# Fitting a nanobody to a CaMKII association-domain protein

How does a binder cover a greasy surface without stranding the polar groups around it? This site mixes aromatic and aliphatic side chains, on helices and loops, with charged residues and exposed backbone. It belongs to a Terrabacteria-group protein containing a calcium/calmodulin-dependent protein kinase II (CaMKII) association domain.

Target sequence: MEGEAELWNFLERHLRSIYEGDWATYEATTHEELSLYEWFVTPHRLDGLPFHRFMVEKNWATRGRAYRLDLLEKRLQRYGDVAIFSYTLLLTVEEEAGLRHRAVNESRVAVRFPEGWKVVHVHKSPAG

Starting nanobody: EVQLVESGGGLVQAGGSLRLSCVASGITLSDYAMAWYRQPPGNERDWVATIFGGFTFYADSVKGRFTVSRDNAKNTLYLQMNSLEPEDTATYYCWDAEYQIWGQGTLVTVSS

Structure prediction before any mutation:
């Protein structure tokens, strides 16, 4: 049984794939029927991966620049083959005008499949 | 200075059409998220539509009647509004998610 540190390592690998534009890793750590609430796009639920592929491949969050991710107020709730990650994500990106900071509250639900853990649901809301 | 300026509002009869424009200045629009919101008189600002890359999203109340589009060559976001109803009466605002800025709004009044 994977320990808590291994689950946080899984989540960090999944998150870094987003901010580094690594679609192969994102797809490998995400279920094809992923659901998402992304407050700045639409109040409606988004289902499936085509929107996420667009987001990851365009690398909008960092655009290939130096960045730092910090997860604050982390909480892992595990129920057998289900893991619920909650945290405030702080993204710092080095831009030409200086450092840019963004914060978002996130929860992600992951499920263990035979091929490994995959994220199945993401909910984001404004932090602060 | 970075600004979004909406235009195209006015008085229209129910069943009519209007096309709103939102021209950006001081920045070049990208494929990142932009949205239309509206504020009916005496009410809160409500989400109407979002465009993000090749994806479009609509509030249920406008789906099928409104179309959001973008012309990067003209640095302009559009909202085509068809089959207008009196309930569509509102000040319409353009919003850019990348810069987190709002336009000043353009008033649409739909008479019965």
């Amino acid at each position: 049984m994977e320990g808590e540190a291994e689950l946080w390592n899984f989540l960090e690998r999944h998150l870094r794939s987003i901010y580094e534009g690594d679609w192969a890793t994102y797809e490998a750590t995400t279920h094809e029927e992923l659901s998402l609430y992304e407050w700045f796009v639409t109040p409606h639920r988004l289902d499936g991966l085509p929107f996420h592929r667009f987001m990851v491949e365009k690398n909008w969050a960092t655009r290939g620049r130096a960045y730092r991710l910090d997860l604050l107020e982390k909480r892992l709730q595990r129920y057998g083959d289900v893991a619920i990650f909650s945290y405030t994500l702080l993204l710092t990106v080095e831009e030409e005008a200086g450092l840019r900071h963004r914060a978002v509250n996130e929860s992600r639900v992951a499920v263990r499949f035979p091929e490994g853990w995959k994220v199945v649901h993401v909910h984001k809301s404004p932090a602060g | 200075e970075v600004q979004l300026v909406e235009s195209g509002g006015g008085l229209v009869q129910a069943g009519g059409s209007l096309r709103l424009s939102c021209v950006a200045s001081g920045i070049t629009l990208s494929d990142y998220a932009m949205a239309w919101y509206r504020q009916p008189p005496g009410n809160e600002r409500d989400w109407v539509a979002t465009i993000f890359g090749g994806f479009t999203f609509y509030a249920d109340s406008v789906k099928g009647r409104f179309t959001v589009s973008r012309d990067n060559a003209k640095n302009t976001l559009y909202l085509q509004m068809n089959s207008l109803e009196p309930e569509d009466t509102a000040t319409y605002y353009c919003w850019d998610a990348e810069y987190q800025i709002w336009g000043q709004g353009t008033l649409v009044t739909v008479s019965s």

All structures and binding effects here are computed predictions, not laboratory measurements. Numbering runs sequentially along each chain, without an antibody numbering scheme. Each variant makes one substitution in the incumbent, the best binder so far, and is compared with it.

## The CDR3 loop

Q: What does W95->L do at the base of CDR3?

A: It is predicted to stabilize the complex and becomes the incumbent. The tryptophan rests against target F40, whereas leucine makes no lasting contact. Binder A97 and E98 now reach F40, and E98 gains a salt bridge to target R102, although CDR1 loses contact with target F40 and W60. Removing bulk may let CDR3 settle closer.

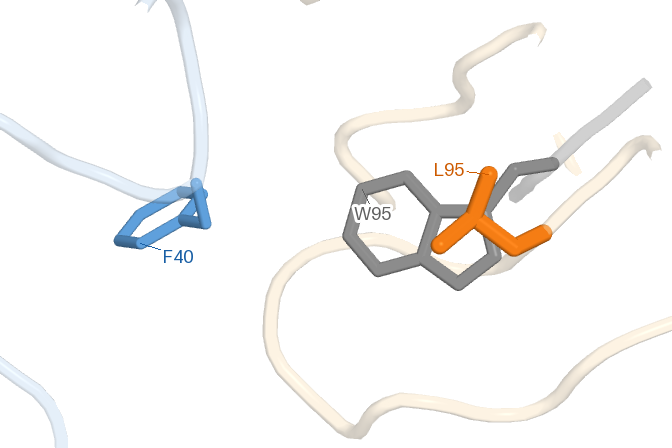
W95->L beside target F40, with the old side chain gray, the new one orange and target residues blue. Throughout, dashed lines are the polar contacts of just the one model drawn; some don't hold up in repeat predictions, and the text doesn't count them.

Q: How does Q100->Y fare further along the loop?

A: The calculation strongly disfavors it. Glutamine has no persistent partner, while tyrosine packs against and hydrogen-bonds to target W39. Binder Y99 loses target R102, but the contacts hardly explain so large a penalty.

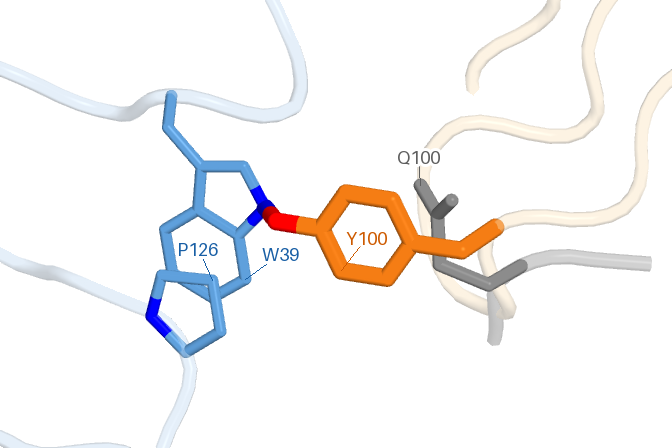
Q100->Y with target W39 and P126.

## CDR2 and the target's helical face

Q: What happens with F55->W in CDR2?

A: This variant outperforms in silico and takes over as incumbent. Tryptophan keeps the phenylalanine's contacts with target F51 and F54 and adds P50. Its broader ring probably covers more of this nonpolar helix surface.

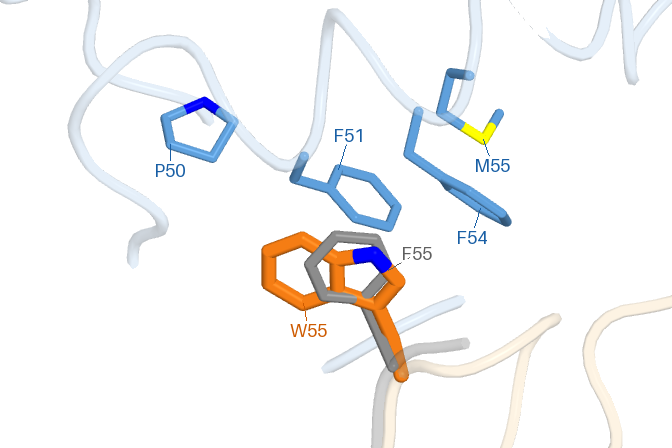
F55->W with target P50, F51, F54 and M55.

Q: And F52->R, in the same loop?

A: It is predicted to destabilize the complex severely. The phenylalanine sits among target V41, F51, F54, M55 and W60, and with arginine no reliable binding pose emerges. Burying a charge in such oily surroundings is likely costly.

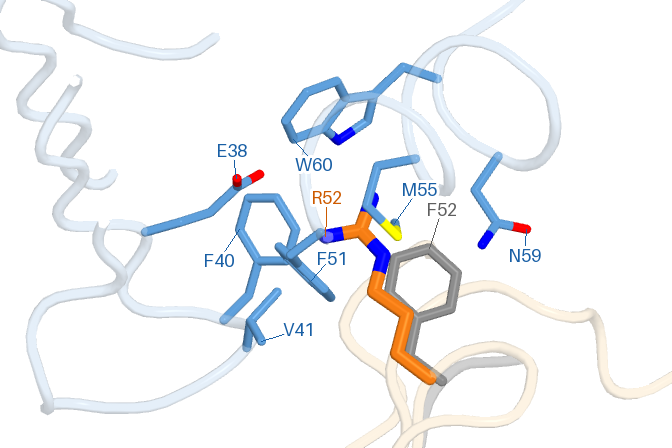
F52->R with nearby target residues, including V41, F51, M55 and W60.

Q: What about Y58->H, toward the end of CDR2?

A: It underperforms in silico. Tyrosine only grazes target H44, and histidine has no regular contact. Binder F52 trades target F51 and W60 for N59, and binder D31 loses target R63, suggesting an indirect effect on loop placement.

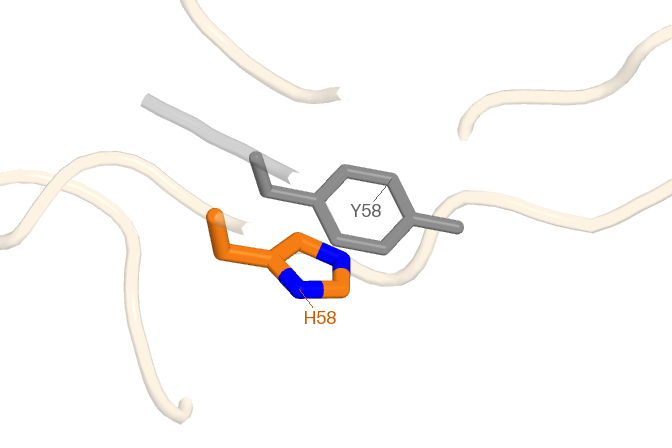
Y58->H, with no target residue close enough to draw.

## CDR1 and CDR3 side chains

Q: Does Y32->L in CDR1 change the prediction?

A: The calculation rates it about equal, so the incumbent stays. Tyrosine just brushes target W60 and leucine holds no contact, so the ring appears to contribute little in this pose.

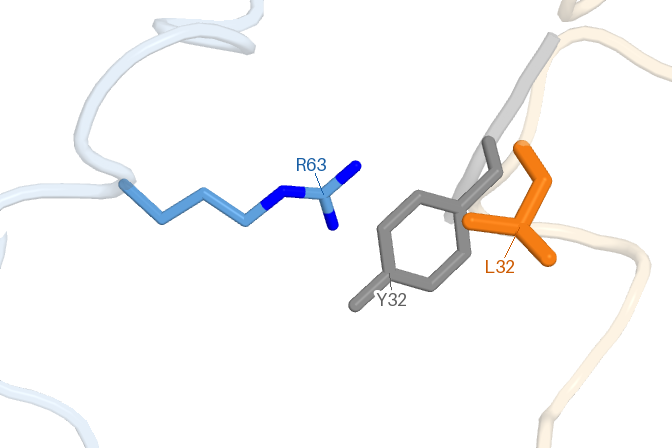
Y32->L near target R63.

Q: What does Q100->G do in CDR3?

A: It underperforms badly in silico. Glutamine's faint contact with target W39 disappears, binder D31 loses target R63, and binder F52 gains target F40. Glycine may loosen the loop, but since tyrosine also fares poorly here, flexibility cannot be the whole explanation.

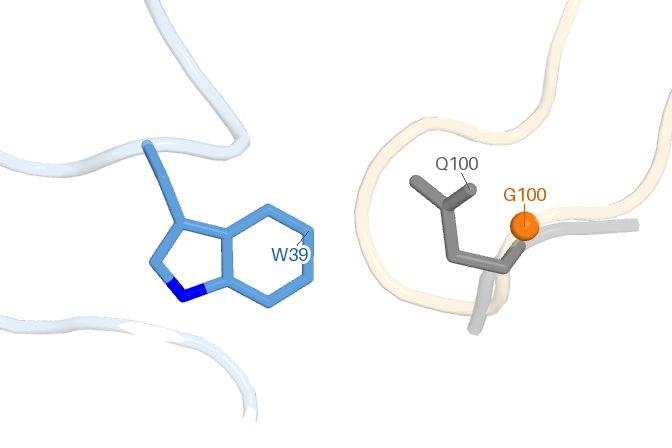
Q100->G beside target W39.

Q: How is A97->I received?

A: It is heavily disfavored by the calculation. Alanine's methyl group lies against target F40, while the isoleucine variant has no dependable pose. The space probably cannot take a larger, branched side chain.

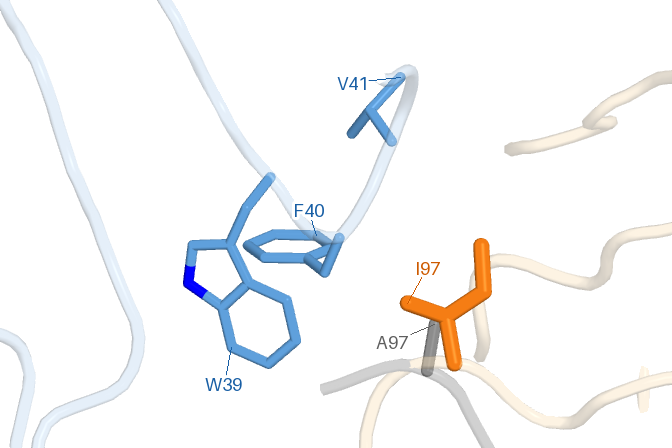
A97->I with target W39, F40 and V41.

## CDR2 and the target's loop

Q: What is the effect of F52->N?

A: The complex is predicted to be far less stable. In place of phenylalanine's extensive packing, asparagine only skims target V41, F54, M55 and N59. Together with the arginine result, this suggests that the position needs nonpolar bulk.

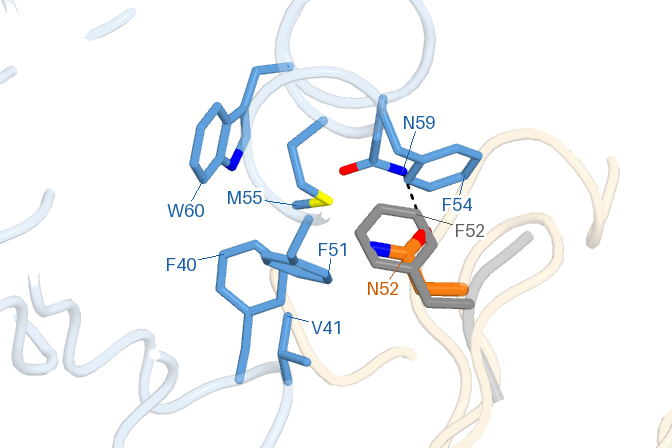
F52->N with nearby target residues, including V41, F54, M55 and N59.

Q: What follows from T50->V at the start of CDR2?

A: The calculation disfavors it by a wide margin. Threonine both packs against target V41 and hydrogen-bonds to its backbone. Valine has nearly the same shape and keeps the packing, but has no hydroxyl for the bond. Binder D31 and F52 also lose target R63 and W60, respectively.

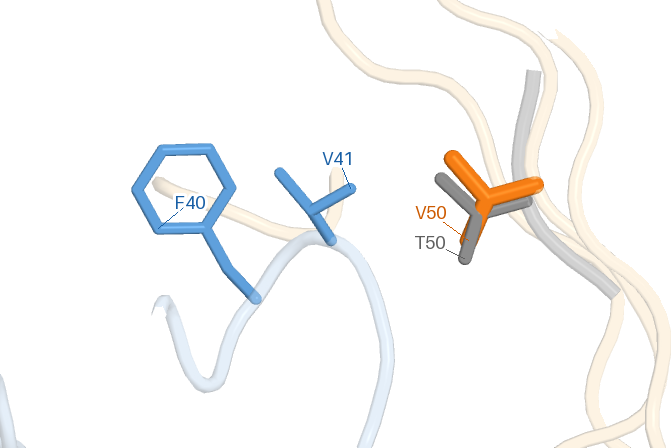
T50->V with target F40 and V41.

Q: And T50->S?

A: This one greatly underperforms in silico. Serine keeps the hydrogen bond to target V41 but loses the packing. The two variants together imply that threonine's hydroxyl and methyl both matter.

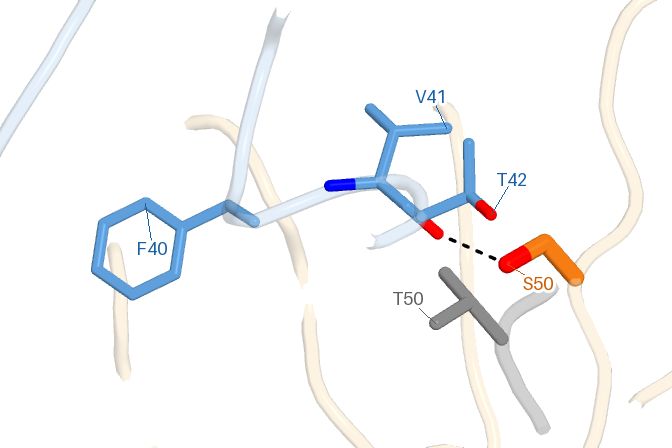
T50->S with target F40, V41 and T42.

Q: How does F57->M compare?

A: It is favored by the calculation and becomes the incumbent. Methionine retains target T42 and L46 but gives up the ring's contacts with V41 and F51, and the binder shifts. Binder D31 gains a backbone-to-backbone hydrogen bond with target N59, which binder Y32 now touches too. Binder A33 moves from target F40 to M55, while binder F52 loses target M55 and W60. A slimmer, flexible side chain may permit a better overall fit.

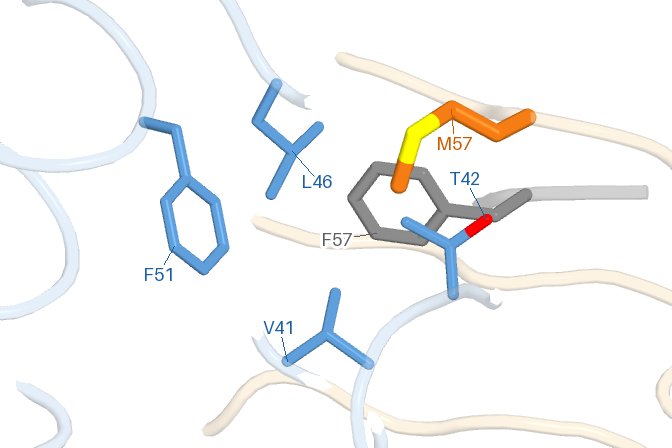
F57->M with target V41, T42, L46 and F51.

## CDR3 and the target's arginines

Q: What does E98->Q do in this new pose?

A: It is predicted to destabilize the complex. Glutamate forms salt bridges with R100 and R102 on the target's strands. Glutamine keeps the hydrogen bond to target N59 and the backbone bond to R102, but cannot form salt bridges, so charge is the likely difference. Binder Y99 also loses its packing against target E95.

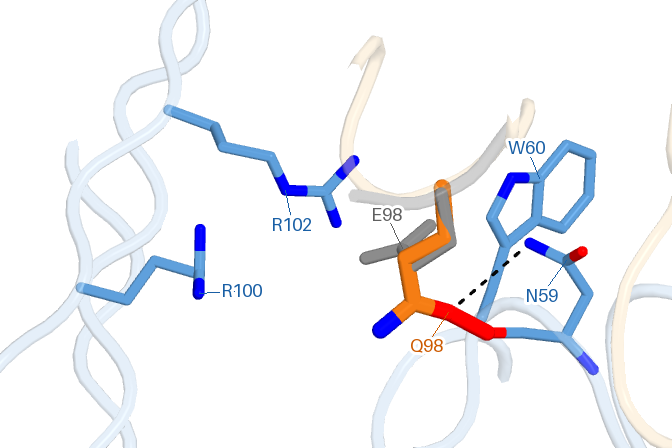
E98->Q with target N59, W60, R100 and R102.

Q: What about E98->D?

A: The calculation disfavors it. Aspartate keeps the salt bridge to target R100 and the backbone bond to R102, but loses the R102 salt bridge and the N59 hydrogen bond. Reach evidently matters alongside charge.

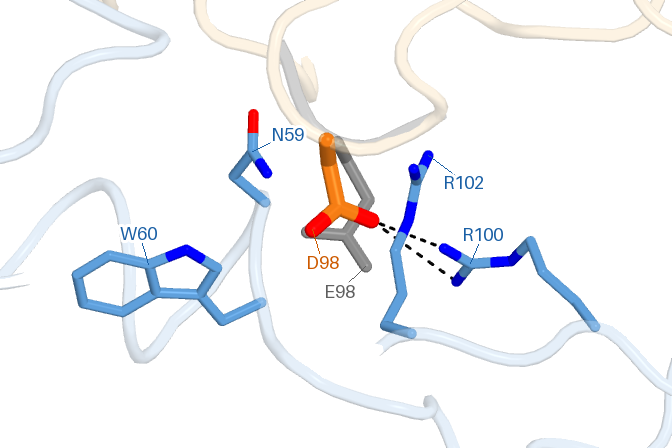
E98->D with target N59, W60, R100 and R102.

Q: How does the neighboring Y99->R perform?

A: It falls far behind the incumbent in silico. Tyrosine hydrogen-bonds to target E95 and lies against E95 and R100. Arginine instead puts a positive charge near target R100, probably causing repulsion. The pose shifts, and although binder A33 and F52 gain nonpolar contacts, D31 and Y32 let go of target N59.

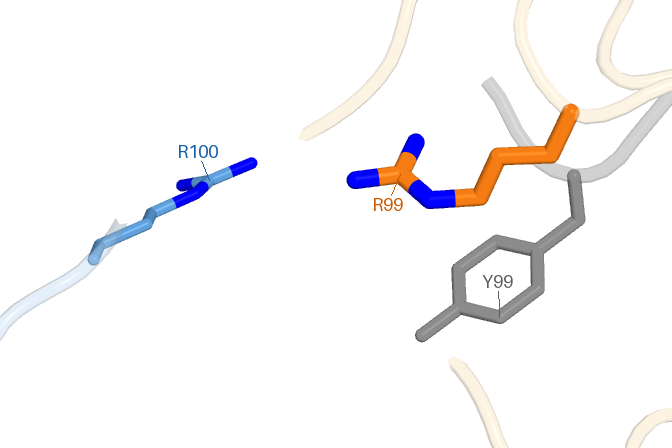
Y99->R near target R100, with the old binder laid onto the new pose.

## CDR1 and CDR2 along the helix

Q: What comes of S30->N in CDR1?

A: The predicted destabilization is large. Serine scarcely meets target F54, and asparagine finds no stable partner. Next door, binder D31 loses its backbone bond to target N59 and its salt bridge to R63, suggesting a disturbed loop. A new contact between binder Q100 and target W39 does not compensate.

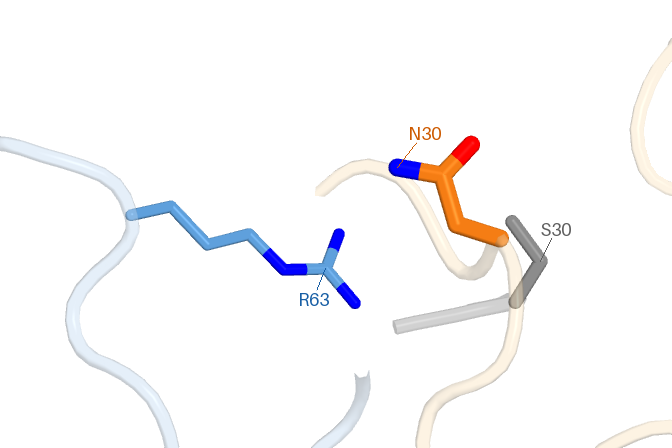
S30->N near target R63, with the old binder laid onto the new pose.

Q: How does Y32->M fare?

A: It underperforms in silico. Both side chains touch target N59, but with methionine, binder A33 and E98 lose their hydrogen bonds to N59, and binder D31 stops packing against target R63. Tyrosine may brace this arrangement, which was not yet in place when leucine was tolerated.

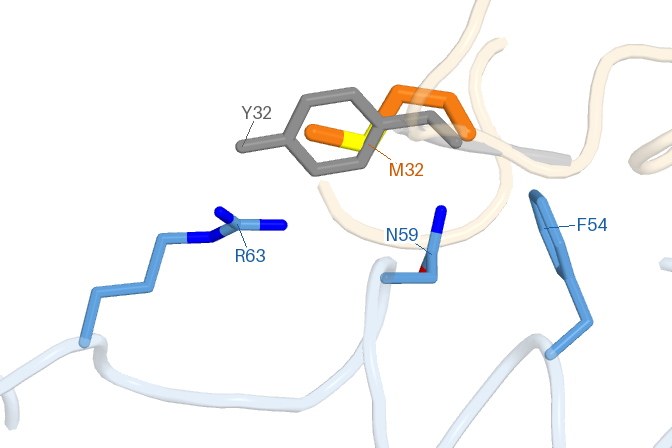
Y32->M with target F54, N59 and R63.

Q: And Y32->G?

A: The calculation strongly disfavors it and finds no convincing pose. Glycine removes the side chain that meets target N59 and probably makes CDR1 floppier.

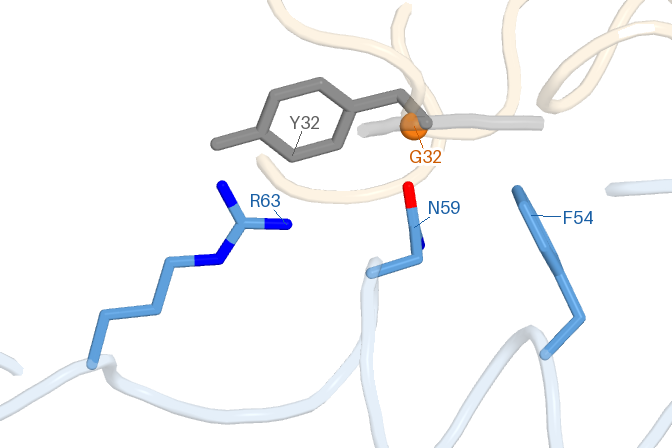
Y32->G with target F54, N59 and R63.

Q: What does G53->W do in CDR2?

A: It is predicted to destabilize the complex sharply. Glycine lies just within reach of target F54, and the tryptophan variant cannot be placed with confidence. There may be no room for the ring, or the turn may need glycine's backbone freedom.

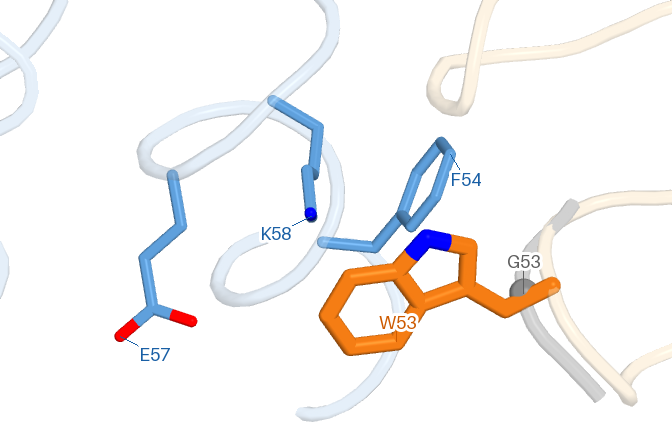
G53->W with target F54, E57 and K58, the variant laid onto the earlier design's pose.

## What this target wants

The best design carries W95->L, F55->W and F57->M. It far outperforms the starting nanobody in silico, and its interface is modelled with confidence.

Final nanobody: EVQLVESGGGLVQAGGSLRLSCVASGITLSDYAMAWYRQPPGNERDWVATIFGGWTMYADSVKGRFTVSRDNAKNTLYLQMNSLEPEDTATYYCLDAEYQIWGQGTLVTVSS

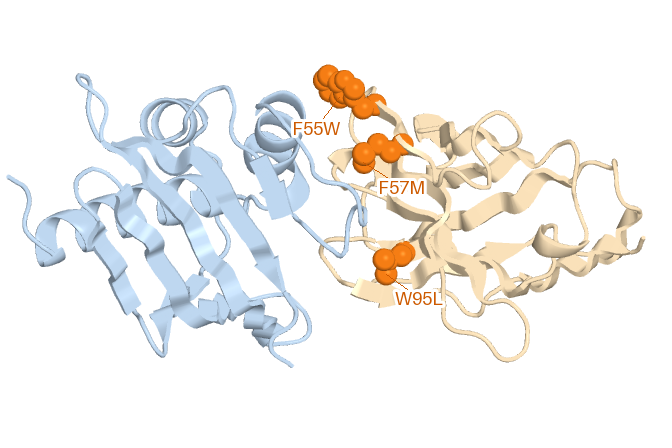
The final complex, with the target pale blue, the binder pale orange and side chains that differ from the start as orange spheres.

The predictions favor nonpolar coverage from CDR2: binder F52 against target F51 and F54, a broad W55 against target P50, and a flexible M57 against target T42 and L46. Binder T50 offers target V41 both a hydroxyl and a methyl, while framework Y37 and W47 hydrogen-bond to the same loop's backbone.

On the polar side, they favor a full-length glutamate at binder position 98 for target R100 and R102, and tyrosine at 99 for target E95. In CDR1, D31 pairs with target K58 and R63, and joins Y32 and A33 around target N59.

The calculations argue against polar replacements for binder F52, positive charge at 99, and added bulk at 30, 53 or 97, and they prefer leucine to tryptophan at 95. They also caution against casual changes to lightly engaged residues such as binder Y58 and Q100, where few contacts do not mean little consequence.